The binder covers a helical surface of the target, a YlbF family regulator from Bacillota, where hydrophobic side chains lie among charged and polar ones. It is a 72-residue minibinder that meets this surface mainly with its first two helices.

Target sequence: MKKMTIIEKAHELGEMIKASKEMEALSLAEKVQQEDSDAQQLIADFNIKRLNLAREIQGGKISEEEAIKKNNEAFSEMVEKSESIKKYVEAKKQFDNLVNSVNNVINIYIMGEQQGCTHNCSTCGGCH

Starting binder: SPSSDEIFEAGRDFIMDFIKEFSKSNPSGSSREKLRPVVNFFLRSFKQNFGLSDSEIDRLRRTVRDFLRSLQ

A model of the two together, with the target as the first chain:
Amino acid sequence: MKKMTIIEKAHELGEMIKASKEMEALSLAEKVQQEDSDAQQLIADFNIKRLNLAREIQGGKISEEEAIKKNNEAFSEMVEKSESIKKYVEAKKQFDNLVNSVNNVINIYIMGEQQGCTHNCSTCGGCH
Amino acid sequence: SPSSDEIFEAGRDFIMDFIKEFSKSNPSGSSREKLRPVVNFFLRSFKQNFGLSDSEIDRLRRTVRDFLRSLQ
């Protein structure tokens, strides 16, 4: 019978991620945003604001925490103005959630932490 | 993905360009304390606004740290 190596299983996992609905949605949203010239202008404007906030931190005008607050406000305003940016941000969040879930499962076995199983962490692989 | 690598590289270049500009304006070396909160701000901003993953942020942090160490 076939017994897959760890590397072969990793390739299989990678293929499943590449074929996922989350990856497909992110790829589409990315393309739509990149082709949206109004979105690209809004992103450029936001990057200028980010740079100016960095300069204000450097100059002692605002703290890191004040700058993050202003960054988040400016980011929210940008997202509200552009449907393609909004869809990209949402799709990226969903894709990141998928990747984080995969990493968390892998980390259960690597770290030797509680696998969520009833009895023995060292022997309880694959529990949910 | 190729676009995720492009976002990482753009973020790296953005931070490095700022540091280079700052270093030209502040050759004294005492300036490194002023950069710490700026770098923290950039990393937090990139994580929040364009969805760089935790691993991409960690990689970016290490890249910037290594660059700053190379400046002595």

Every structure here is computed, and every verdict on binding comes from a prediction about the interface, not a measurement. Each trial modifies the running best, initially the starting binder. Replaced residues are always the binder's, and the residues they touch are the target's.

Trial 1 puts arginine in place of Glu21, lysine in place of Asn40 and phenylalanine in place of Asn49. Glu21 grazes Arg55, Asn40 rests on Glu64, and Asn49 touches Phe46 and Phe75 and hydrogen-bonds to Arg50. Is this favourable for binding?

Result: No, it is predicted to be unfavourable. Lys40 forms a salt bridge with Glu64, Arg21 grazes Leu51, and Phe49 meets Phe75 and Met78. Losing the polar side chain at 49 may outweigh these gains.

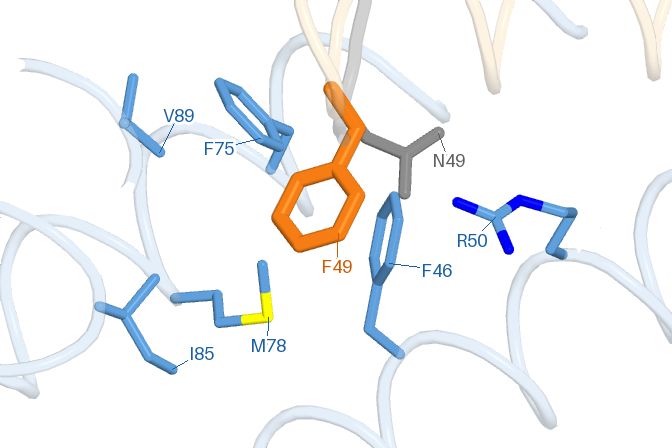
Phenylalanine in place of Asn49 near the target's Arg50, Phe75 and Met78, with the old side chain gray, the new one orange and target residues blue. The close-ups each come from a single predicted structure, whose polar contacts are dashed; the text counts only contacts that most of the models share.

Trial 2 puts glutamine in place of Gly51, a loop residue whose backbone hydrogen-bonds to Lys92. What does this do to the strength of the complex?

Result: Nothing notable is predicted, and the running best stands. Gln51 only brushes Arg50 and Lys92, so it probably adds little.

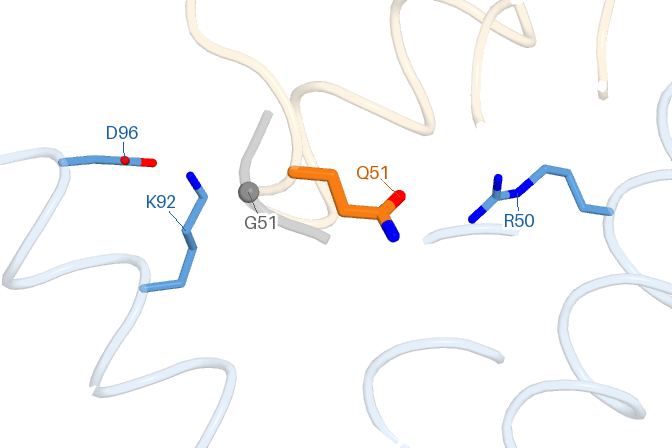
Glutamine in place of Gly51, with the target's Arg50, Lys92 and Asp96.

Trial 3 puts arginine in place of Glu6, a first-helix residue with no lasting target contact. Is this an upgrade over the running best?

Result: Yes, it is a predicted upgrade and is carried forward. Arg6 forms a salt bridge with Glu30. Turning a negative charge positive beside this acidic residue is the likely benefit.

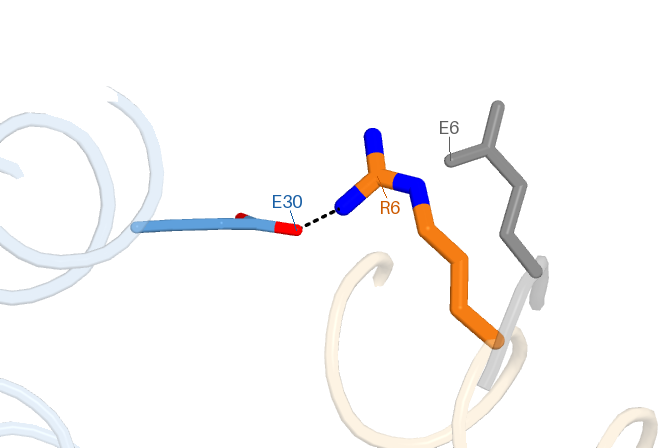
Arginine in place of Glu6, with the target's Glu30.

Trial 4 puts valine in place of Ser3, leucine in place of Ile7 and tyrosine in place of Phe50. Ser3 touches Leu26 and Lys92 and hydrogen-bonds to Glu30. Ile7 grazes Tyr88 and Lys92, while Phe50 rests on Tyr88 and bonds through its backbone to Lys92. How well does the binder bind afterwards?

Result: Probably better than before, by prediction, and all three replacements are kept. Val3 lies against Leu26, Glu30 and Tyr88, while Leu7 and Tyr50 make only light contact. Valine may suit this partly hydrophobic patch, but no single replacement can be credited.

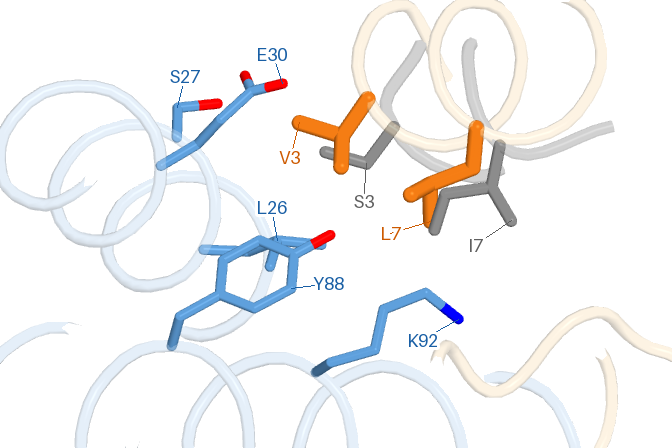
Valine in place of Ser3 and leucine in place of Ile7, with the target's Leu26, Glu30, Tyr88 and Lys92.

Trial 5 puts valine in place of Phe41, serine in place of Arg44 and valine in place of Ser45, all on the second helix. Phe41 nestles among Arg50, Leu53, Ala54, Ile57, Ala67, Ile68 and Asn71. Arg44 forms salt bridges with Glu64 and Glu65, and Ser45 hydrogen-bonds to Arg50 and Asn71. Does this tend to improve or spoil binding?

Result: It is predicted to spoil it badly. Val41 no longer reaches Arg50, Leu53, Ala54 or Asn71, and the polar links from 44 and 45 disappear. An underfilled hydrophobic pocket is a plausible cause.

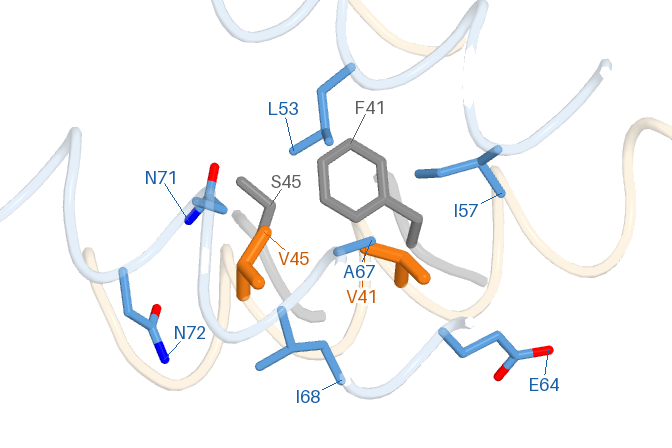
Valine in place of both Phe41 and Ser45, with the target's Leu53, Ile57, Ile68 and Asn71.

Trial 6 puts glutamate in place of Phe42, aspartate in place of Phe46 and glycine in place of Leu52. Both rings lie against Arg50, Phe42 also touches Ala54, and Leu52 has no stable contact. Gain, loss or wash?

Result: A large predicted loss. The binder shifts, although Glu42 forms a salt bridge with Arg50 and the Gly52 backbone bonds to Asp96. Charge pairing seems a poor substitute for aromatic packing here.

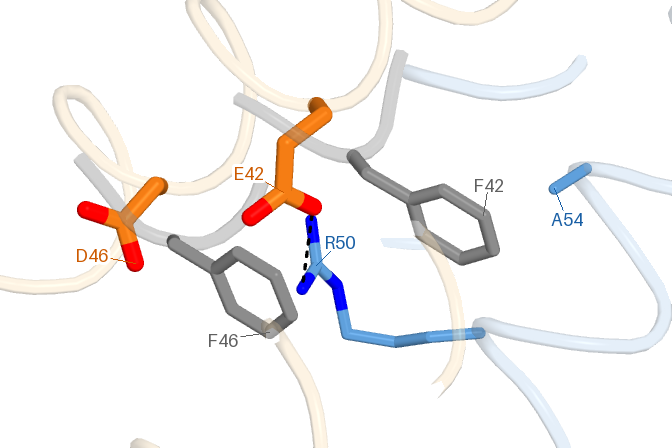
Glutamate in place of Phe42 and aspartate in place of Phe46, with the target's Arg50 and Ala54.

Trial 7 puts alanine in place of Val38, valine in place of Phe41 and glutamine in place of Phe42. Val38 touches Ala54, Ile57 and Gln58, Phe41 fills its pocket, and Phe42 covers Arg50 and Ala54. Is this a favourable change?

Result: No, it is predicted to be highly unfavourable. Ala38 keeps only Ala54, Val41 loses Leu53, and the binder moves despite a hydrogen bond from Gln42 to Arg50. Too much hydrophobic bulk has probably gone.

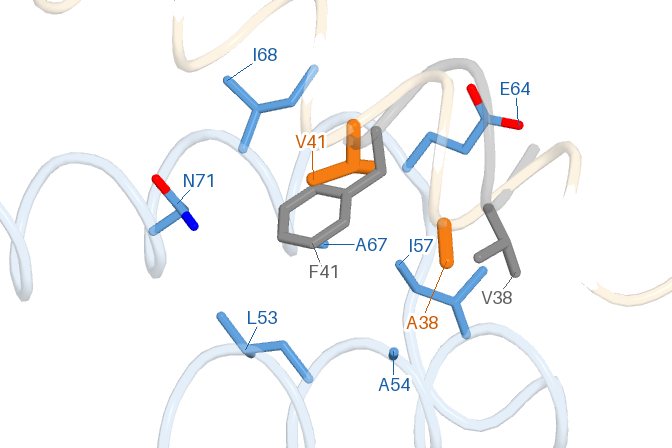
Valine in place of Phe41 and alanine in place of Val38, with the target's Leu53, Ala54 and Ile57.

Trial 8 puts asparagine in place of Phe14, tyrosine in place of Phe41 and phenylalanine in place of Arg44. Phe14 covers Asn47, Arg50 and Leu51, Phe41 sits in the pocket, and Arg44 pairs with Glu64 and Glu65. What happens to the strength of the complex?

Result: It is predicted to weaken sharply. Tyr41 retains the pocket contacts and hydrogen-bonds to Asn71, but Asn14 hardly reaches the target and Phe44 touches only Ile68. Lost packing at 14 may be responsible, though burying a hydroxyl at 41 could also be costly.

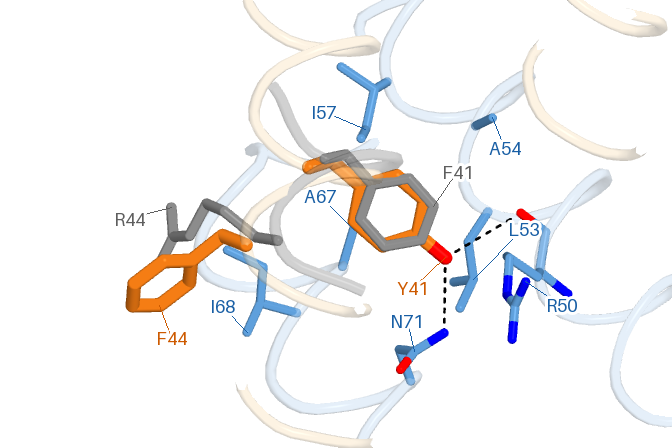
Tyrosine in place of Phe41 and phenylalanine in place of Arg44, with the target's Leu53, Ile68 and Asn71.

Trial 9 puts glutamate in place of Val3, methionine in place of Phe18 and histidine in place of Phe46. Val3 touches Leu26, Glu30 and Tyr88, Phe18 lies on Leu51 and Ala54, and Phe46 on Arg50. Is this an upgrade?

Result: No, it is a steep predicted downgrade. The binder repositions, with Glu3 against Met23, Met18 against Asn47 and Leu51, and His46 just brushing Arg50. Repulsion between Glu3 and the target's Glu30 may contribute.

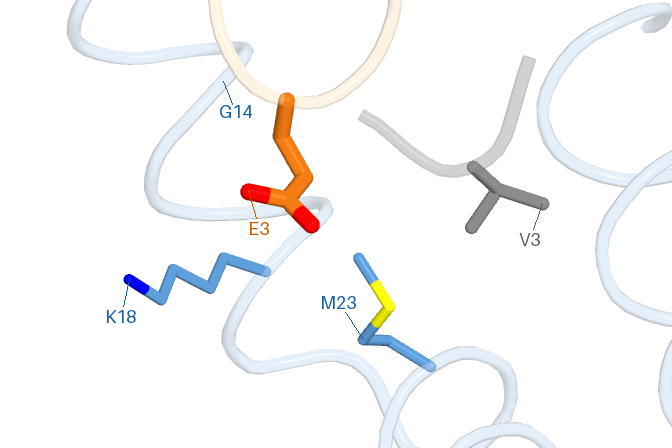
Glutamate in place of Val3, with the old binder laid onto the new pose beside the target's Gly14, Lys18 and Met23.

Trial 10 puts threonine in place of Leu7, tyrosine in place of Arg44 and tryptophan in place of Tyr50. Leu7 and Tyr50 sit loosely by Tyr88 and Lys92, and Arg44 pairs with Glu64 and Glu65. How well does this version bind?

Result: Probably far less well, according to the prediction. Thr7 grazes Tyr88, Trp50 meets Ile43 and Tyr88, and Tyr44 hydrogen-bonds to Asn72. The binder's Gln48 and Asn49 lose hydrogen bonds, perhaps because the new rings disturb their neighbours.

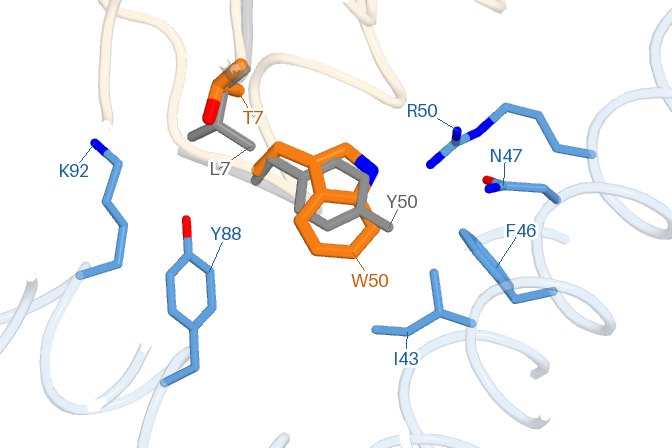
Tryptophan in place of Tyr50 and threonine in place of Leu7, with the target's Ile43, Tyr88 and Lys92.

Trial 11 puts threonine in place of Ser45, leucine in place of Phe46 and valine in place of Asn49. Ser45 and Asn49 hydrogen-bond to Arg50 and Asn71, and Phe46 leans on Arg50. Does this improve or spoil binding?

Result: It is expected to spoil it. Thr45 still bonds to Arg50, but Leu46 scarcely touches it, and Val49 offers only packing, with the target's Phe46 and Phe75. Fewer polar links and looser packing around Arg50 may explain the decline.

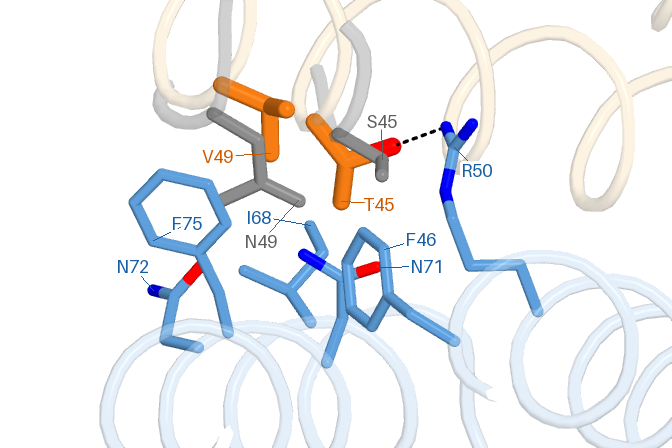
Valine in place of Asn49 and threonine in place of Ser45, with the target's Arg50, Asn71 and Phe75.

Trial 12 puts serine in place of Phe18, arginine in place of Pro37 and glutamine in place of Phe46. Phe18 covers Leu51 and Ala54, Pro37 touches Ile57, and Phe46 touches Arg50. Gain, loss or wash?

Result: A predicted loss. Gln46 hydrogen-bonds to Arg50, but Ser18 and Arg37 only skim the surface. Reduced cover over Leu51 and Ile57 probably counts against them.

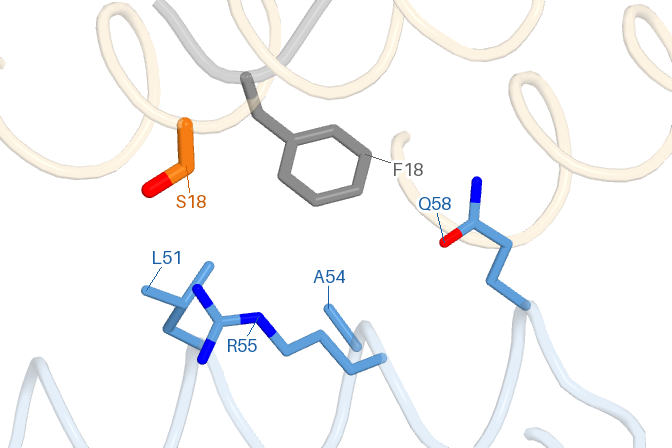
Serine in place of Phe18, with the target's Leu51, Ala54 and Gln58.

Trial 13 puts aspartate in place of Ser1, glycine in place of Asn40 and glutamine in place of Phe41. Ser1 touches Met23, Asn40 grazes Glu64, and Phe41 occupies the pocket. Is this favourable?

Result: No, the prediction is strongly unfavourable, and the binder cannot be placed reliably. A polar amide likely suits the pocket poorly, and glycine may loosen the helix.

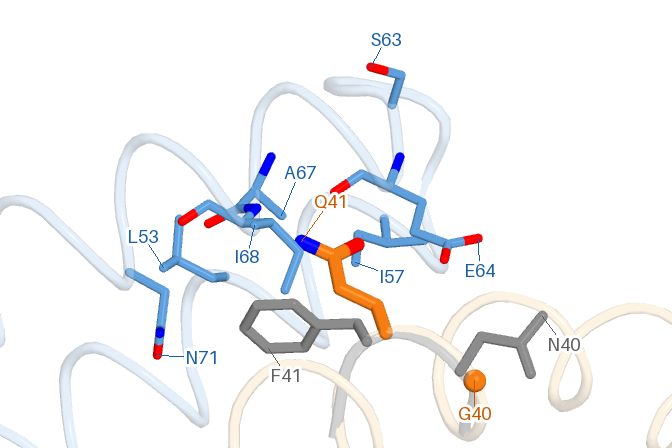
Glutamine in place of Phe41 and glycine in place of Asn40, laid onto the earlier pose beside the target's Leu53, Ile57 and Glu64.

Trial 14 puts aspartate in place of Arg44, which rests on Ile68 and forms salt bridges with Glu64 and Glu65. What does this do to the strength of the complex?

Result: Nothing notable, in the prediction, so Arg44 stays. Asp44 keeps the Ile68 contact without either salt bridge. Those bridges therefore seem dispensable, and their loss alone is unlikely to explain the earlier setbacks.

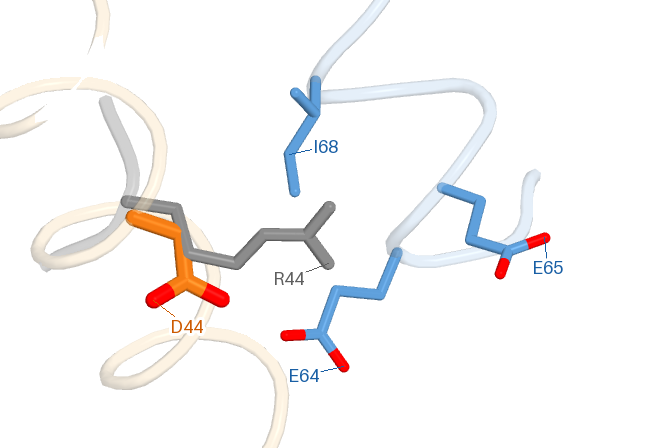
Aspartate in place of Arg44, with the target's Glu64, Glu65 and Ile68.

Trial 15 puts histidine in place of Phe41, the ring enclosed by Leu53, Ile57, Ala67 and Ile68. Is this an upgrade?

Result: No, it is a severe predicted downgrade, with no dependable binding position. This lone replacement suggests that a smaller, more polar ring cannot satisfy the pocket.

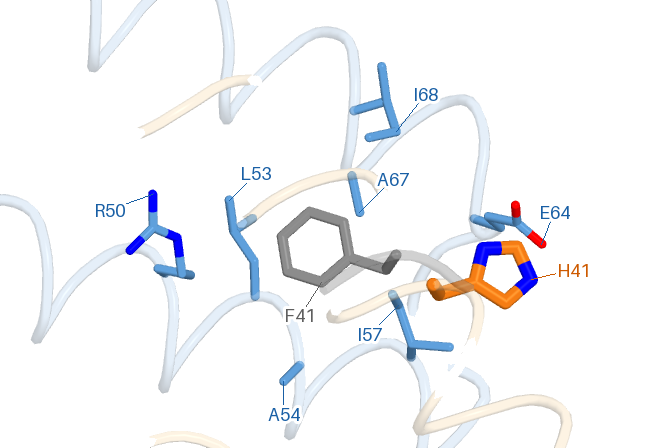
Histidine in place of Phe41, laid onto the earlier pose among the target's Leu53, Ile57, Ala67 and Ile68.

Trial 16 puts alanine in place of Ser31, tyrosine in place of Phe46 and alanine in place of Ser55. Phe46 lies against Arg50, while the serines, in a loop and the third helix, make no lasting contact. How well does the binder bind now?

Result: Probably better, by prediction, and this becomes the running best. Neither alanine engages the target, Tyr46 only grazes Arg50, and Ser45 loses its hydrogen bonds. The contacts do not explain the improvement.

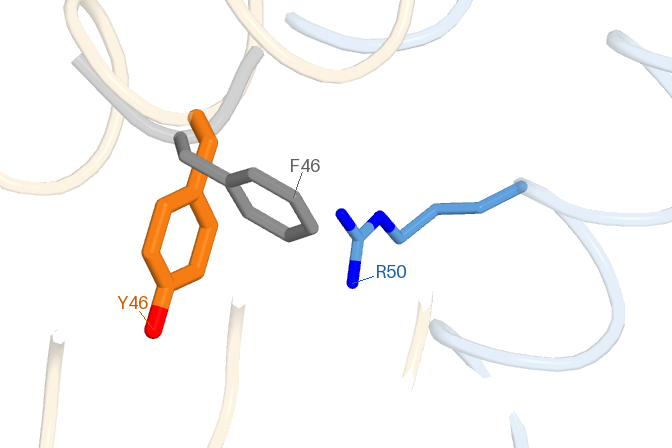
Tyrosine in place of Phe46, with the target's Arg50.

Trial 17 puts threonine in place of Leu7, alanine in place of Pro37 and glutamine in place of Asn40. Leu7 now rests on Lys92, Pro37 touches Ile57, and Asn40 grazes Glu64. Does this improve or spoil binding?

Result: It is predicted to spoil it considerably. Thr7 loses contact, Ala37 and Gln40 touch only lightly, and the binder's Phe14 leaves Asn47 and Arg50. Weaker packing along the first helix may be involved.

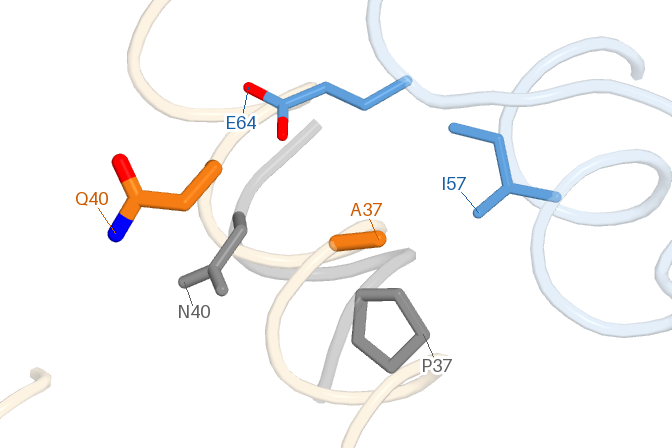
Alanine in place of Pro37 and glutamine in place of Asn40, with the target's Ile57 and Glu64.

Trial 18 puts valine in place of Phe14, leucine in place of Phe41 and aspartate in place of Asn49. Phe14 covers Asn47, Arg50 and Leu51, Phe41 fills the pocket, and Asn49 hydrogen-bonds to Asn71 and Asn72. Gain, loss or wash?

Result: A heavy predicted loss, with no trustworthy placement of the binder. Smaller hydrophobic side chains may fail to stand in for the rings, though Asp49 could share the blame.

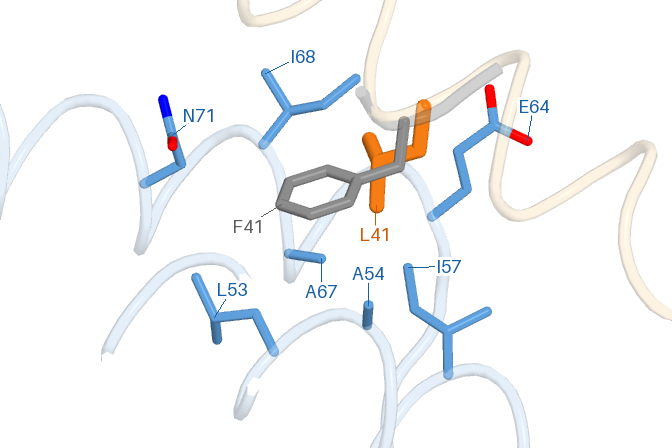
Leucine in place of Phe41, laid onto the earlier pose among the target's Leu53, Ile57 and Ile68.

The best design comes from trial 16 and carries Val3, Arg6, Leu7, Ala31, Tyr46, Tyr50 and Ala55. Its interface is modelled with confidence, and it is predicted to bind far better than the start.

Final binder: SPVSDRLFEAGRDFIMDFIKEFSKSNPSGSAREKLRPVVNFFLRSYKQNYGLSDAEIDRLRRTVRDFLRSLQ

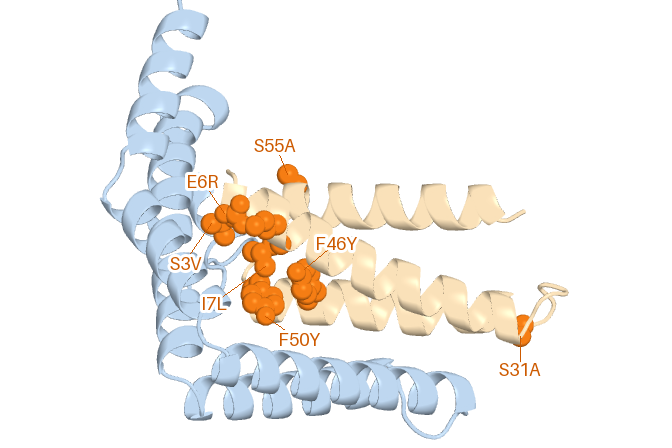
The whole final complex, with the target pale blue, the binder pale orange and side chains that differ from the start as orange spheres.

Above all, the predictions favour phenylalanine at binder position 41, in the pocket lined by the target's Leu53, Ile57, Ala67 and Ile68. They also favour a positive charge at 6, facing the target's Glu30. Single replacements support both choices.

On the less certain evidence of grouped replacements, they favour the binder's Phe14, Phe18 and Phe42 over the target's Arg50, Leu51 and Ala54, with Pro37 and Val38 against its Ile57. They also favour hydrophobic side chains at binder positions 3 and 7, tyrosine at 46 and 50, and asparagine at 49 to bond with the target's Asn71 and Asn72. Position 44 tolerates either charge, and 51 accepts glutamine. The main thing to avoid is shrinking the hydrophobic side chains or making them polar, even in exchange for a new salt bridge or hydrogen bond.